Q: What surface does this 85-residue minibinder cover on its target, the outer membrane protein assembly factor BamE from a Deltaproteobacteria bacterium?

Target sequence: MRGSAFLTAAIVAAIGTSDAWAARARPEKVPVSKAFRAELVKPGETQSSELAGILGKPYRRVQETAHHEFYFYDLGEGATMDATVSVRSGVVEYVSYLCSESLSDVRQKFAGETAVNRALTTEGAGLTSTLQQVIYEGKGRGYIYEPKTFKVRACIAWAPGKKFDELSQ

Starting binder: MEELVRRFRELEDRLEALRARFSPAERRRLYARLTEAMGRFFKGLEPPGGPPYFFHFAIQVLDEPPQIAEVLDAIEEVLREAERE

Backbone model:
Amino acid sequence: MRGSAFLTAAIVAAIGTSDAWAARARPEKVPVSKAFRAELVKPGETQSSELAGILGKPYRRVQETAHHEFYFYDLGEGATMDATVSVRSGVVEYVSYLCSESLSDVRQKFAGETAVNRALTTEGAGLTSTLQQVIYEGKGRGYIYEPKTFKVRACIAWAPGKKFDELSQ
Amino acid sequence: MEELVRRFRELEDRLEALRARFSPAERRRLYARLTEAMGRFFKGLEPPGGPPYFFHFAIQVLDEPPQIAEVLDAIEEVLREAERE
Repeated sequence: MRGSAFLTAAIVAAIGTSDAWAARARPEKVPVSKAFRAELVKPGETQSSELAGILGKPYRRVQETAHHEFYFYDLGEGATMDATVSVRSGVVEYVSYLCSESLSDVRQKFAGETAVNRALTTEGAGLTSTLQQVIYEGKGRGYIYEPKTFKVRACIAWAPGKKFDELSQ
Repeated sequence: MEELVRRFRELEDRLEALRARFSPAERRRLYARLTEAMGRFFKGLEPPGGPPYFFHFAIQVLDEPPQIAEVLDAIEEVLREAERE
């Protein structure tokens, strides 16, 4: 269930903040131009001042901790993107967004990289779904996908060289 | 689906209002309660980030309106209790 005790504990303690996530539980499409724009953000390199040119205006900015400010974007048609920005440096450290890559494309892209898989279970309203989170720590990339269809549903990226488990409040 | 989006945005506003008036200790307790409430719905989810981010990211992976509604109900219950403090 948990992948990393430290990050899991930090996420559990930090969970409960939110963004402009649309109620689209399974977006049928993220517009190609908007998903492509999300991938132009380079965690570890992109400055927060560049985000407006790439993503437009965020609908919400929240400085939850002394170290991090969160920028929330509505990319249209239920697509959302979140960016975590270092207060100290102004560098984007982490992003997440809805995406629709195939898992085979992801595996080909990161052939030879160490992958860590973790089960992700969603429950509620009498429904249970099992998804998988795959993390390519050396590349700072992660994906959430449906194991039955191999369809990627969400993309995660963070600064190369920073551990996924060390991203915290 | 538009109704759930509107409700989600409303809950975000209510959370921000609480956060703005809460001390750091009160914020930590609120986040712990939100974490506990969401834990019944999400097992194994490990996004980084502070409170506004994780809630938003976690909901992004849901695809069934009834599940989304039930998660929003649980979050709202925590917020209502916190608003009474």

A: Mostly beta strands. Binder helix 1 lies by target Y59 and R60, and helix 3 reaches target F70, D82 and Y94. The end of helix 2 and the following loop run along target L120 to E123, while helix 4 meets target G124 and L127. All structures and outcomes here are model predictions, untested by experiment.

Q: Take Y53H with F57L, in binder helix 3. Y53 rests against target F70, D82 and Y94, while F57 has no lasting contact. Is this variant predicted to retain, exceed or fall short of the starting binding?

A: It roughly retains it. The binder repositions, with H53 keeping only target Y94 and L57 reaching target S96 and I156. Losses and gains may cancel. The starting binder remains the parent sequence, meaning the best design so far.

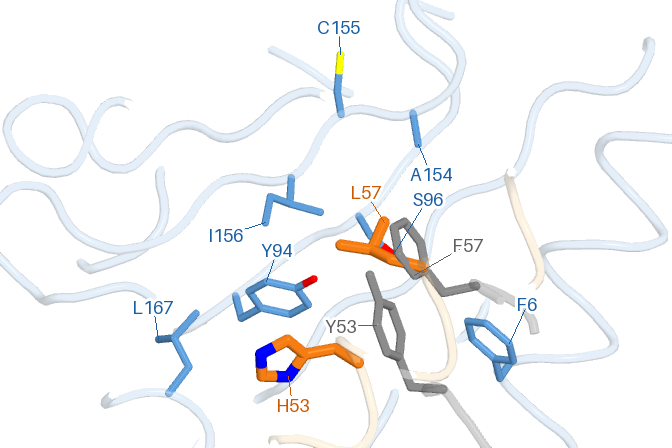
Y53H and F57L near target Y94, S96 and I156, with the old binder overlaid on the new pose, old side chains gray, new ones orange and target residues blue. Dashes in these pictures mark polar contacts in a single prediction; the text counts only contacts that most of the models share.

Q: Binder loop residue P47 makes no consistent target contact. What's the predicted outcome of P47V?

A: An improvement, so V47 joins the parent sequence. Valine only grazes target F164 and S168, but binder E46 gains a backbone hydrogen bond to target Q133, and binder Y53 reaches target V62 and F72. Removing proline's constraint may let the loop settle better.

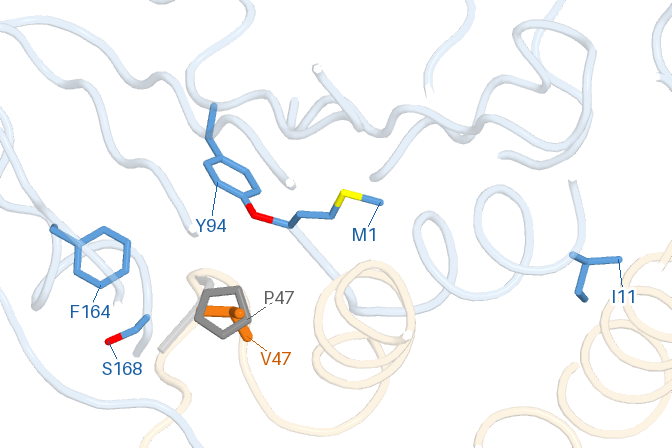
P47V near target Y94, F164 and S168.

Q: Binder G50, in that loop, brushes target S168, and F55 in helix 3 has no stable contact. Should G50L with F55H bind better or worse?

A: Neither; predicted binding is about the same, and the parent sequence stays. L50 skims target F164 and H55 skims target A10, probably too lightly to matter.

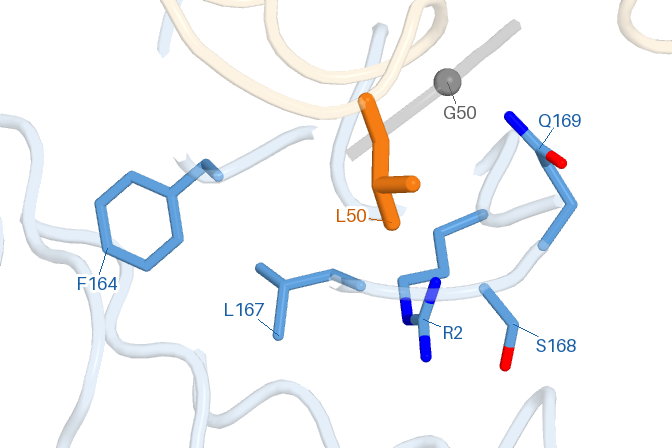
G50L beside target F164, L167 and S168.

Q: Consider V5R with K43R. Binder V5, in helix 1, hardly reaches target I11, and loop residue K43 forms a backbone hydrogen bond with target T121. Does the pair raise, lower or preserve predicted binding?

A: It raises it, and both carry forward. R5 lies against target G78. R43 keeps the backbone bond, leans on T121 and forms a salt bridge with target E123. Either long side chain could be helping.

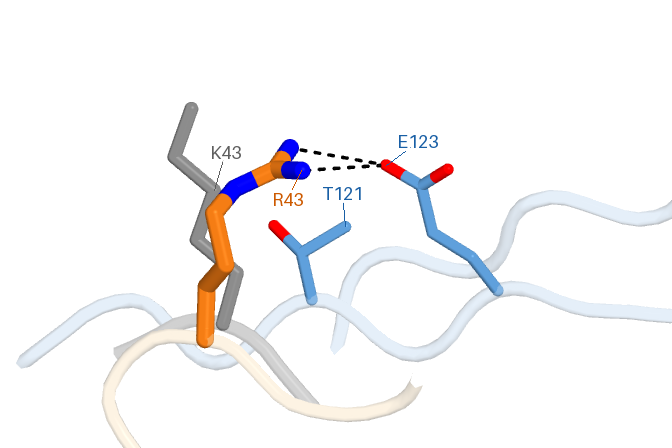
K43R with target T121 and E123.

Q: In binder helix 3, F57 now sits against target S96, I144 and A154. V61 touches target I144 and has a backbone hydrogen bond to target R153. How does F57Y with V61K compare with the parent sequence?

A: Predicted binding falls short, so neither is kept. The binder moves, Y57 has no settled contact, and K61 touches target L131 instead. A hydroxyl and a charge may suit this largely nonpolar patch poorly, though their effects can't be separated.

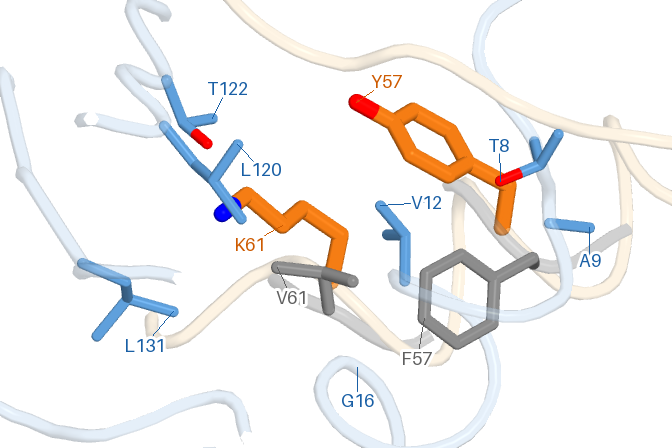
F57Y and V61K, with the old binder overlaid on the new pose, and target L120, T122 and L131.

Q: Binder R43 has those contacts with target T121 and E123. Loop residue E46 pairs with target R118, bonds through the backbone to target Q133 and lies near the like-charged target D165. What's the computed outcome of R43K with E46R?

A: An improvement, and both enter the parent sequence. K43 keeps only its backbone bond, so the E123 salt bridge appears dispensable. R46 retains the Q133 bond, forms a salt bridge with D165 and lies along target F164 and R118, despite sharing the latter's charge. Binder P48 gains a backbone bond to target S168. Better anchoring of the target's tail is a plausible reason, although E46R isn't isolated.

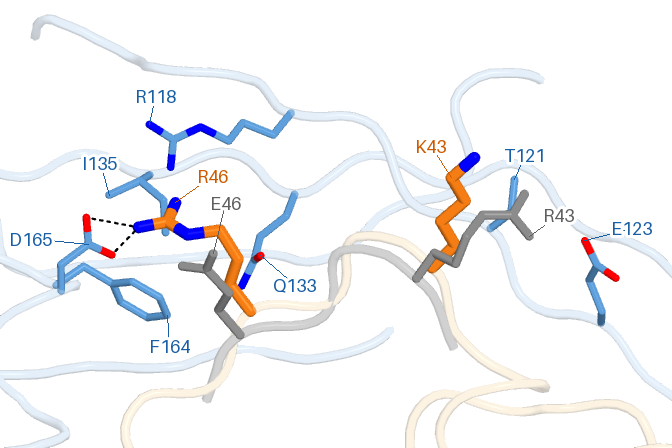
E46R and R43K with target R118, T121, E123, F164 and D165.

Q: Binder E2, in helix 1, has no persistent target contact. Is E2K expected to bind better or worse?

A: Neither, it's about the same, and it isn't kept. K2 also finds no partner, which likely makes its charge unimportant.

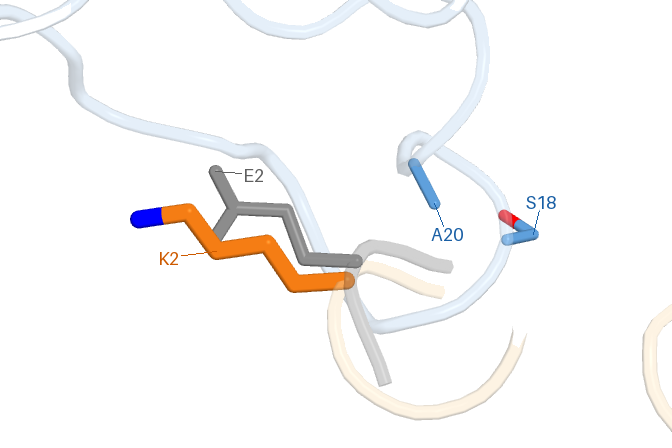
E2K with target S18 and A20.

Q: Consider H56F with D63M. Binder H56, in helix 3, hydrogen-bonds to target Y59 and D82 and touches target F72. Loop residue D63 forms salt bridges with target K151 and R153, near the acidic target E146. Do they raise, lower or preserve modelled binding?

A: They raise it, and both carry forward. F56 has no regular contact, and M63 rests on target T122. As the binder resettles, its P51 meets target E64 and F70, and its Y53 meets target F72. The new fit may outweigh the lost polar bonds, but the contacts don't clearly explain the gain.

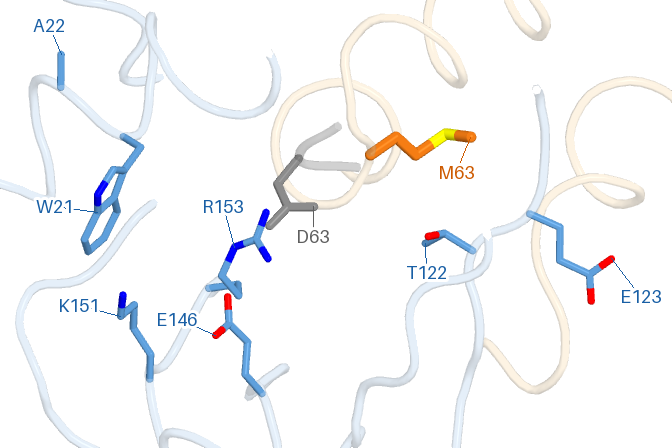
D63M with target T122, E146, K151 and R153.

Q: Binder E2 still has no steady partner. Does E2Q retain, exceed or fall short of the parent sequence's predicted binding?

A: It retains it, and the parent sequence stands. Q2 makes no lasting contact either, consistent with a position indifferent to charge.

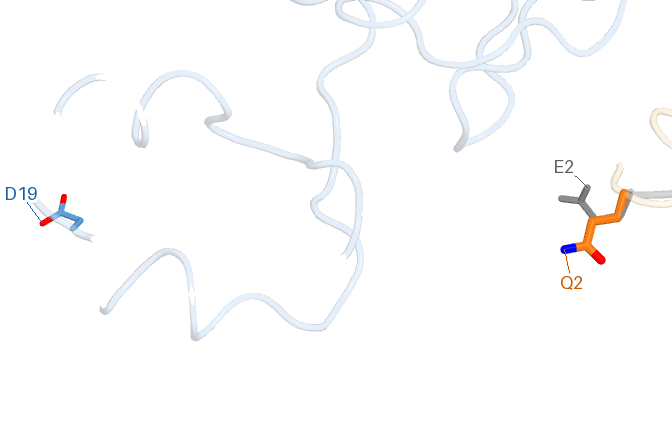
E2Q with target D19.

Q: Binder loop residue L45 lightly touches target L120, Q133 and I144. What's the predicted outcome of L45F?

A: A reduction, so leucine stays. F45 presses more firmly on L120 and I144. The contacts alone don't explain the drop, though a rigid ring may fit less comfortably.

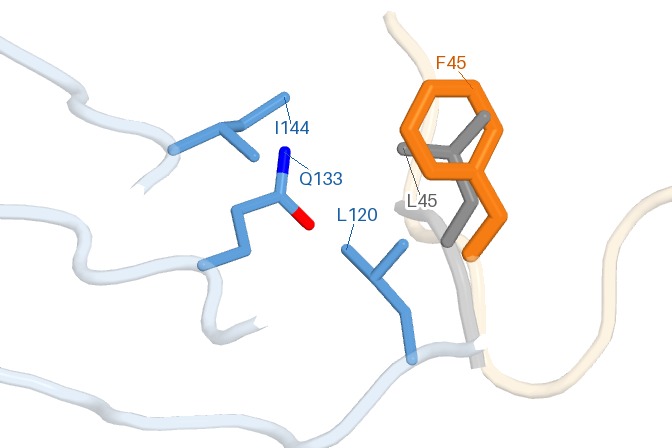
L45F among target L120, Q133 and I144.

Q: In helix 3, binder Y53 lies against target F70 and F72, and F57 against target T80, S96, Y97 and A154. Should Y53F with F57T bind better or worse?

A: Far worse; predicted binding drops sharply, and the variant is discarded. F53 keeps both aromatic neighbors, while T57 trades its packing for a hydrogen bond to target D82. Losing the large ring at 57 is the likelier cause, though the replacements come together.

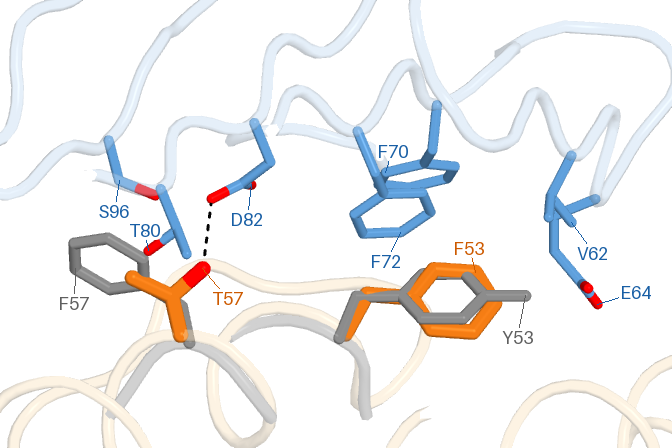
F57T and Y53F with target F70, F72, T80, D82 and S96.

Q: Consider F41M with Q67R. Binder F41, ending helix 2, touches target G124 and shares a backbone bond with target E123. Q67, in helix 4, hydrogen-bonds to target T122 and the backbones of T122 and L127, nestling against E123, G124 and L127. Is predicted binding raised, lowered or preserved?

A: It is lowered greatly, and neither carries forward. M41 keeps only the backbone bond, and R67 merely rests on L127. Glutamine's amide can both donate and accept hydrogen bonds, which arginine's side chain cannot, so that lost network may matter, as may the missing ring at 41.

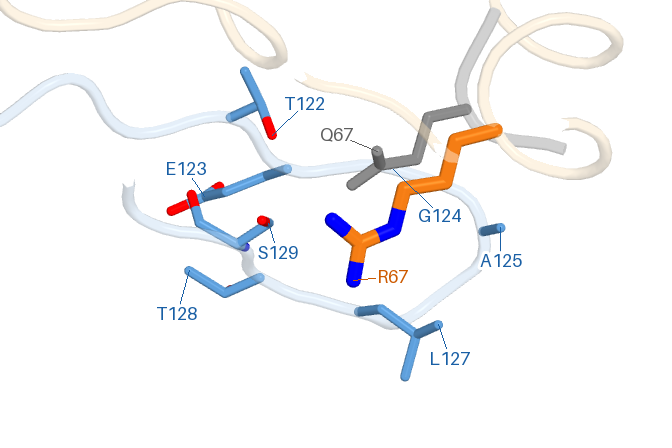
Q67R beside target T122, E123, G124 and L127.

Q: Binder F57 covers target T80, S96, Y97 and A154, while P65 in helix 4 has no sustained contact. How does F57L with P65K compare with the parent sequence?

A: It falls far short in predicted binding and is dropped. L57 touches target S96, I144, A154 and I156, K65 reaches target L127, and binder P51 leaves target E64 and F70. F57L was tolerated alongside Y53H, when F57 had no lasting contact. The ring may matter more in this pose, or proline may be needed to start helix 4.

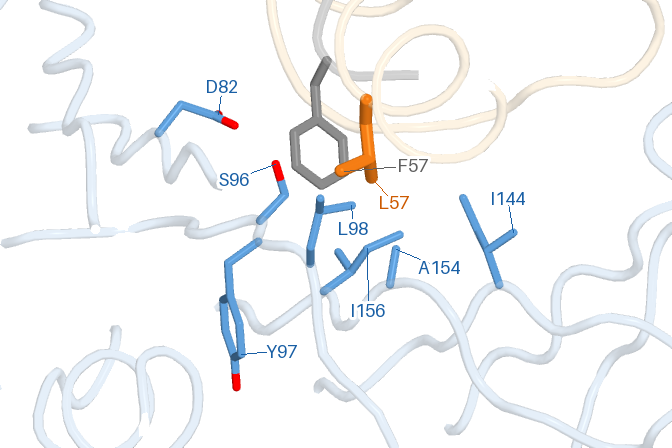
F57L among target S96, Y97, I144, A154 and I156.

Q: Binder M1, at the chain's start, has no stable contact, and Q67 has its hydrogen bonds to target T122 and L127. What's the computed outcome of M1H with Q67Y?

A: A large reduction, so the parent sequence holds. H1 finds no partner. Y67 bonds to the backbone of target L127, T128 and S129 but loses the T122 hydrogen bonds, and binder F41 leaves target G124. The bulky ring probably disturbs a site that suits glutamine.

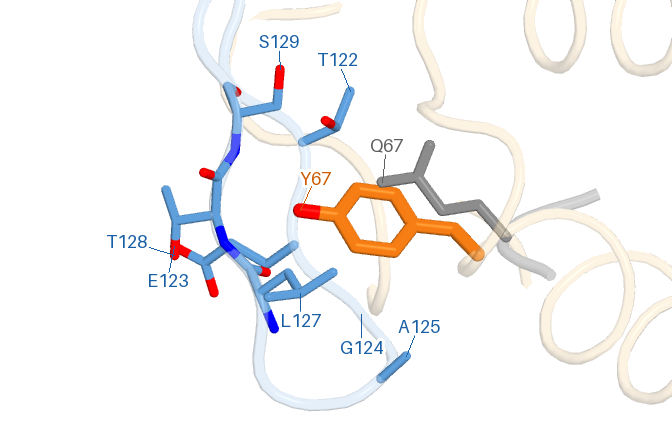
Q67Y beside target T122, L127, T128 and S129.

Q: Binder E16, in helix 1, grazes target R60 and V62, and loop residue G49 grazes target S168. Is E16K with G49I expected to bind better or worse?

A: Worse; predicted binding drops, and neither is kept. K16 puts positive charge near R60. I49 reaches target T84, Y94 and L167, but binder P51 loses target E64 and F70. Repulsion, a less flexible loop or both could be responsible.

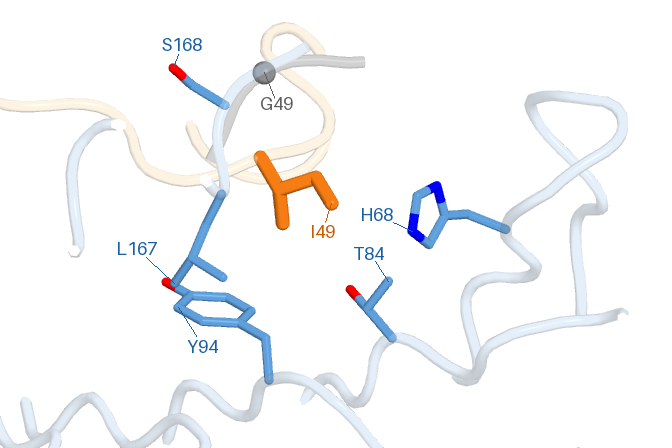
G49I near target T84, Y94 and L167, with the old binder overlaid on the new pose.

Q: Consider E2K with L45E. Binder E2 has no regular contact, and L45 brushes target L120, Q133 and I144. Does the pair raise, lower or preserve predicted binding?

A: It lowers it greatly and is discarded. K2 stays unengaged, E45 lies against L120, and binder R46 loses target Q133 and F164. Since E2K alone made little difference earlier, the likely cause is a carboxylate in nonpolar surroundings.

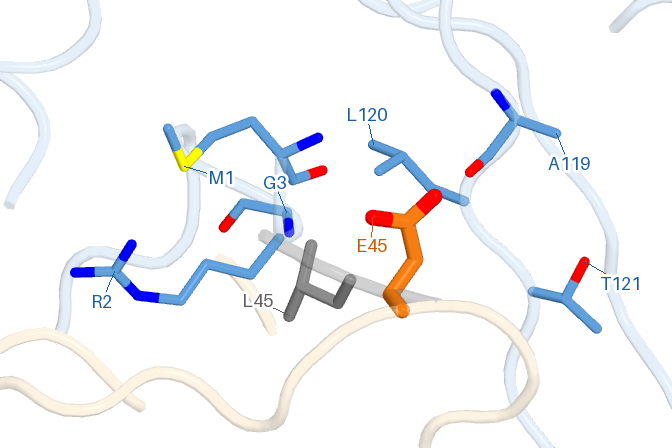
L45E near target A119, L120 and T121.

Q: Which design comes out best overall?

A: The one carrying V5R, E46R, P47V, H56F and D63M, with lysine restored at 43. It is predicted to bind far better than the start, with a confidently modelled interface.

Final binder: MEELRRRFRELEDRLEALRARFSPAERRRLYARLTEAMGRFFKGLRVPGGPPYFFFFAIQVLMEPPQIAEVLDAIEEVLREAERE

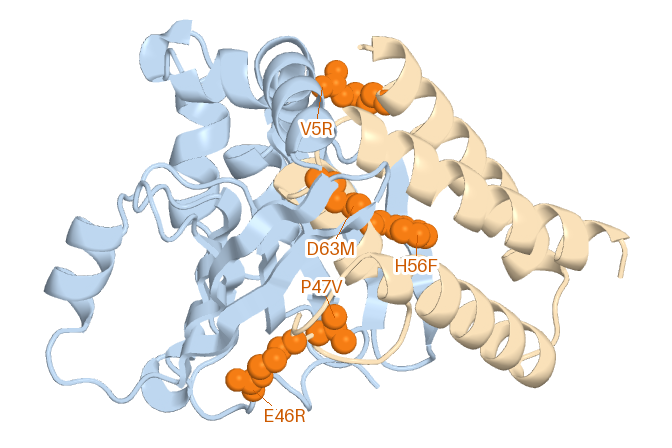
The final complex, with the target pale blue, the binder pale orange and side chains that differ from the start as orange spheres.

Q: What does this target want from a binder?

A: The predictions favor phenylalanine at binder 57 over target S96 and A154, an aromatic ring at 53 by target F70 and F72, and glutamine at 67 bonding to target T122 and L127. In the loop they favor backbone pairing from 41 and 43 to target E123 and T121, leucine at 45, arginine at 46 facing target D165, and valine over proline at 47. They also favor the nonpolar pair F56 and M63, while position 2 seems tolerant.

They disfavor phenylalanine or glutamate at 45. With less certainty, because these come in pairs, they disfavor tyrosine or smaller side chains at 57 once that ring is engaged, arginine or tyrosine at 67, isoleucine at 49, and lysine at 16, 61 or 65.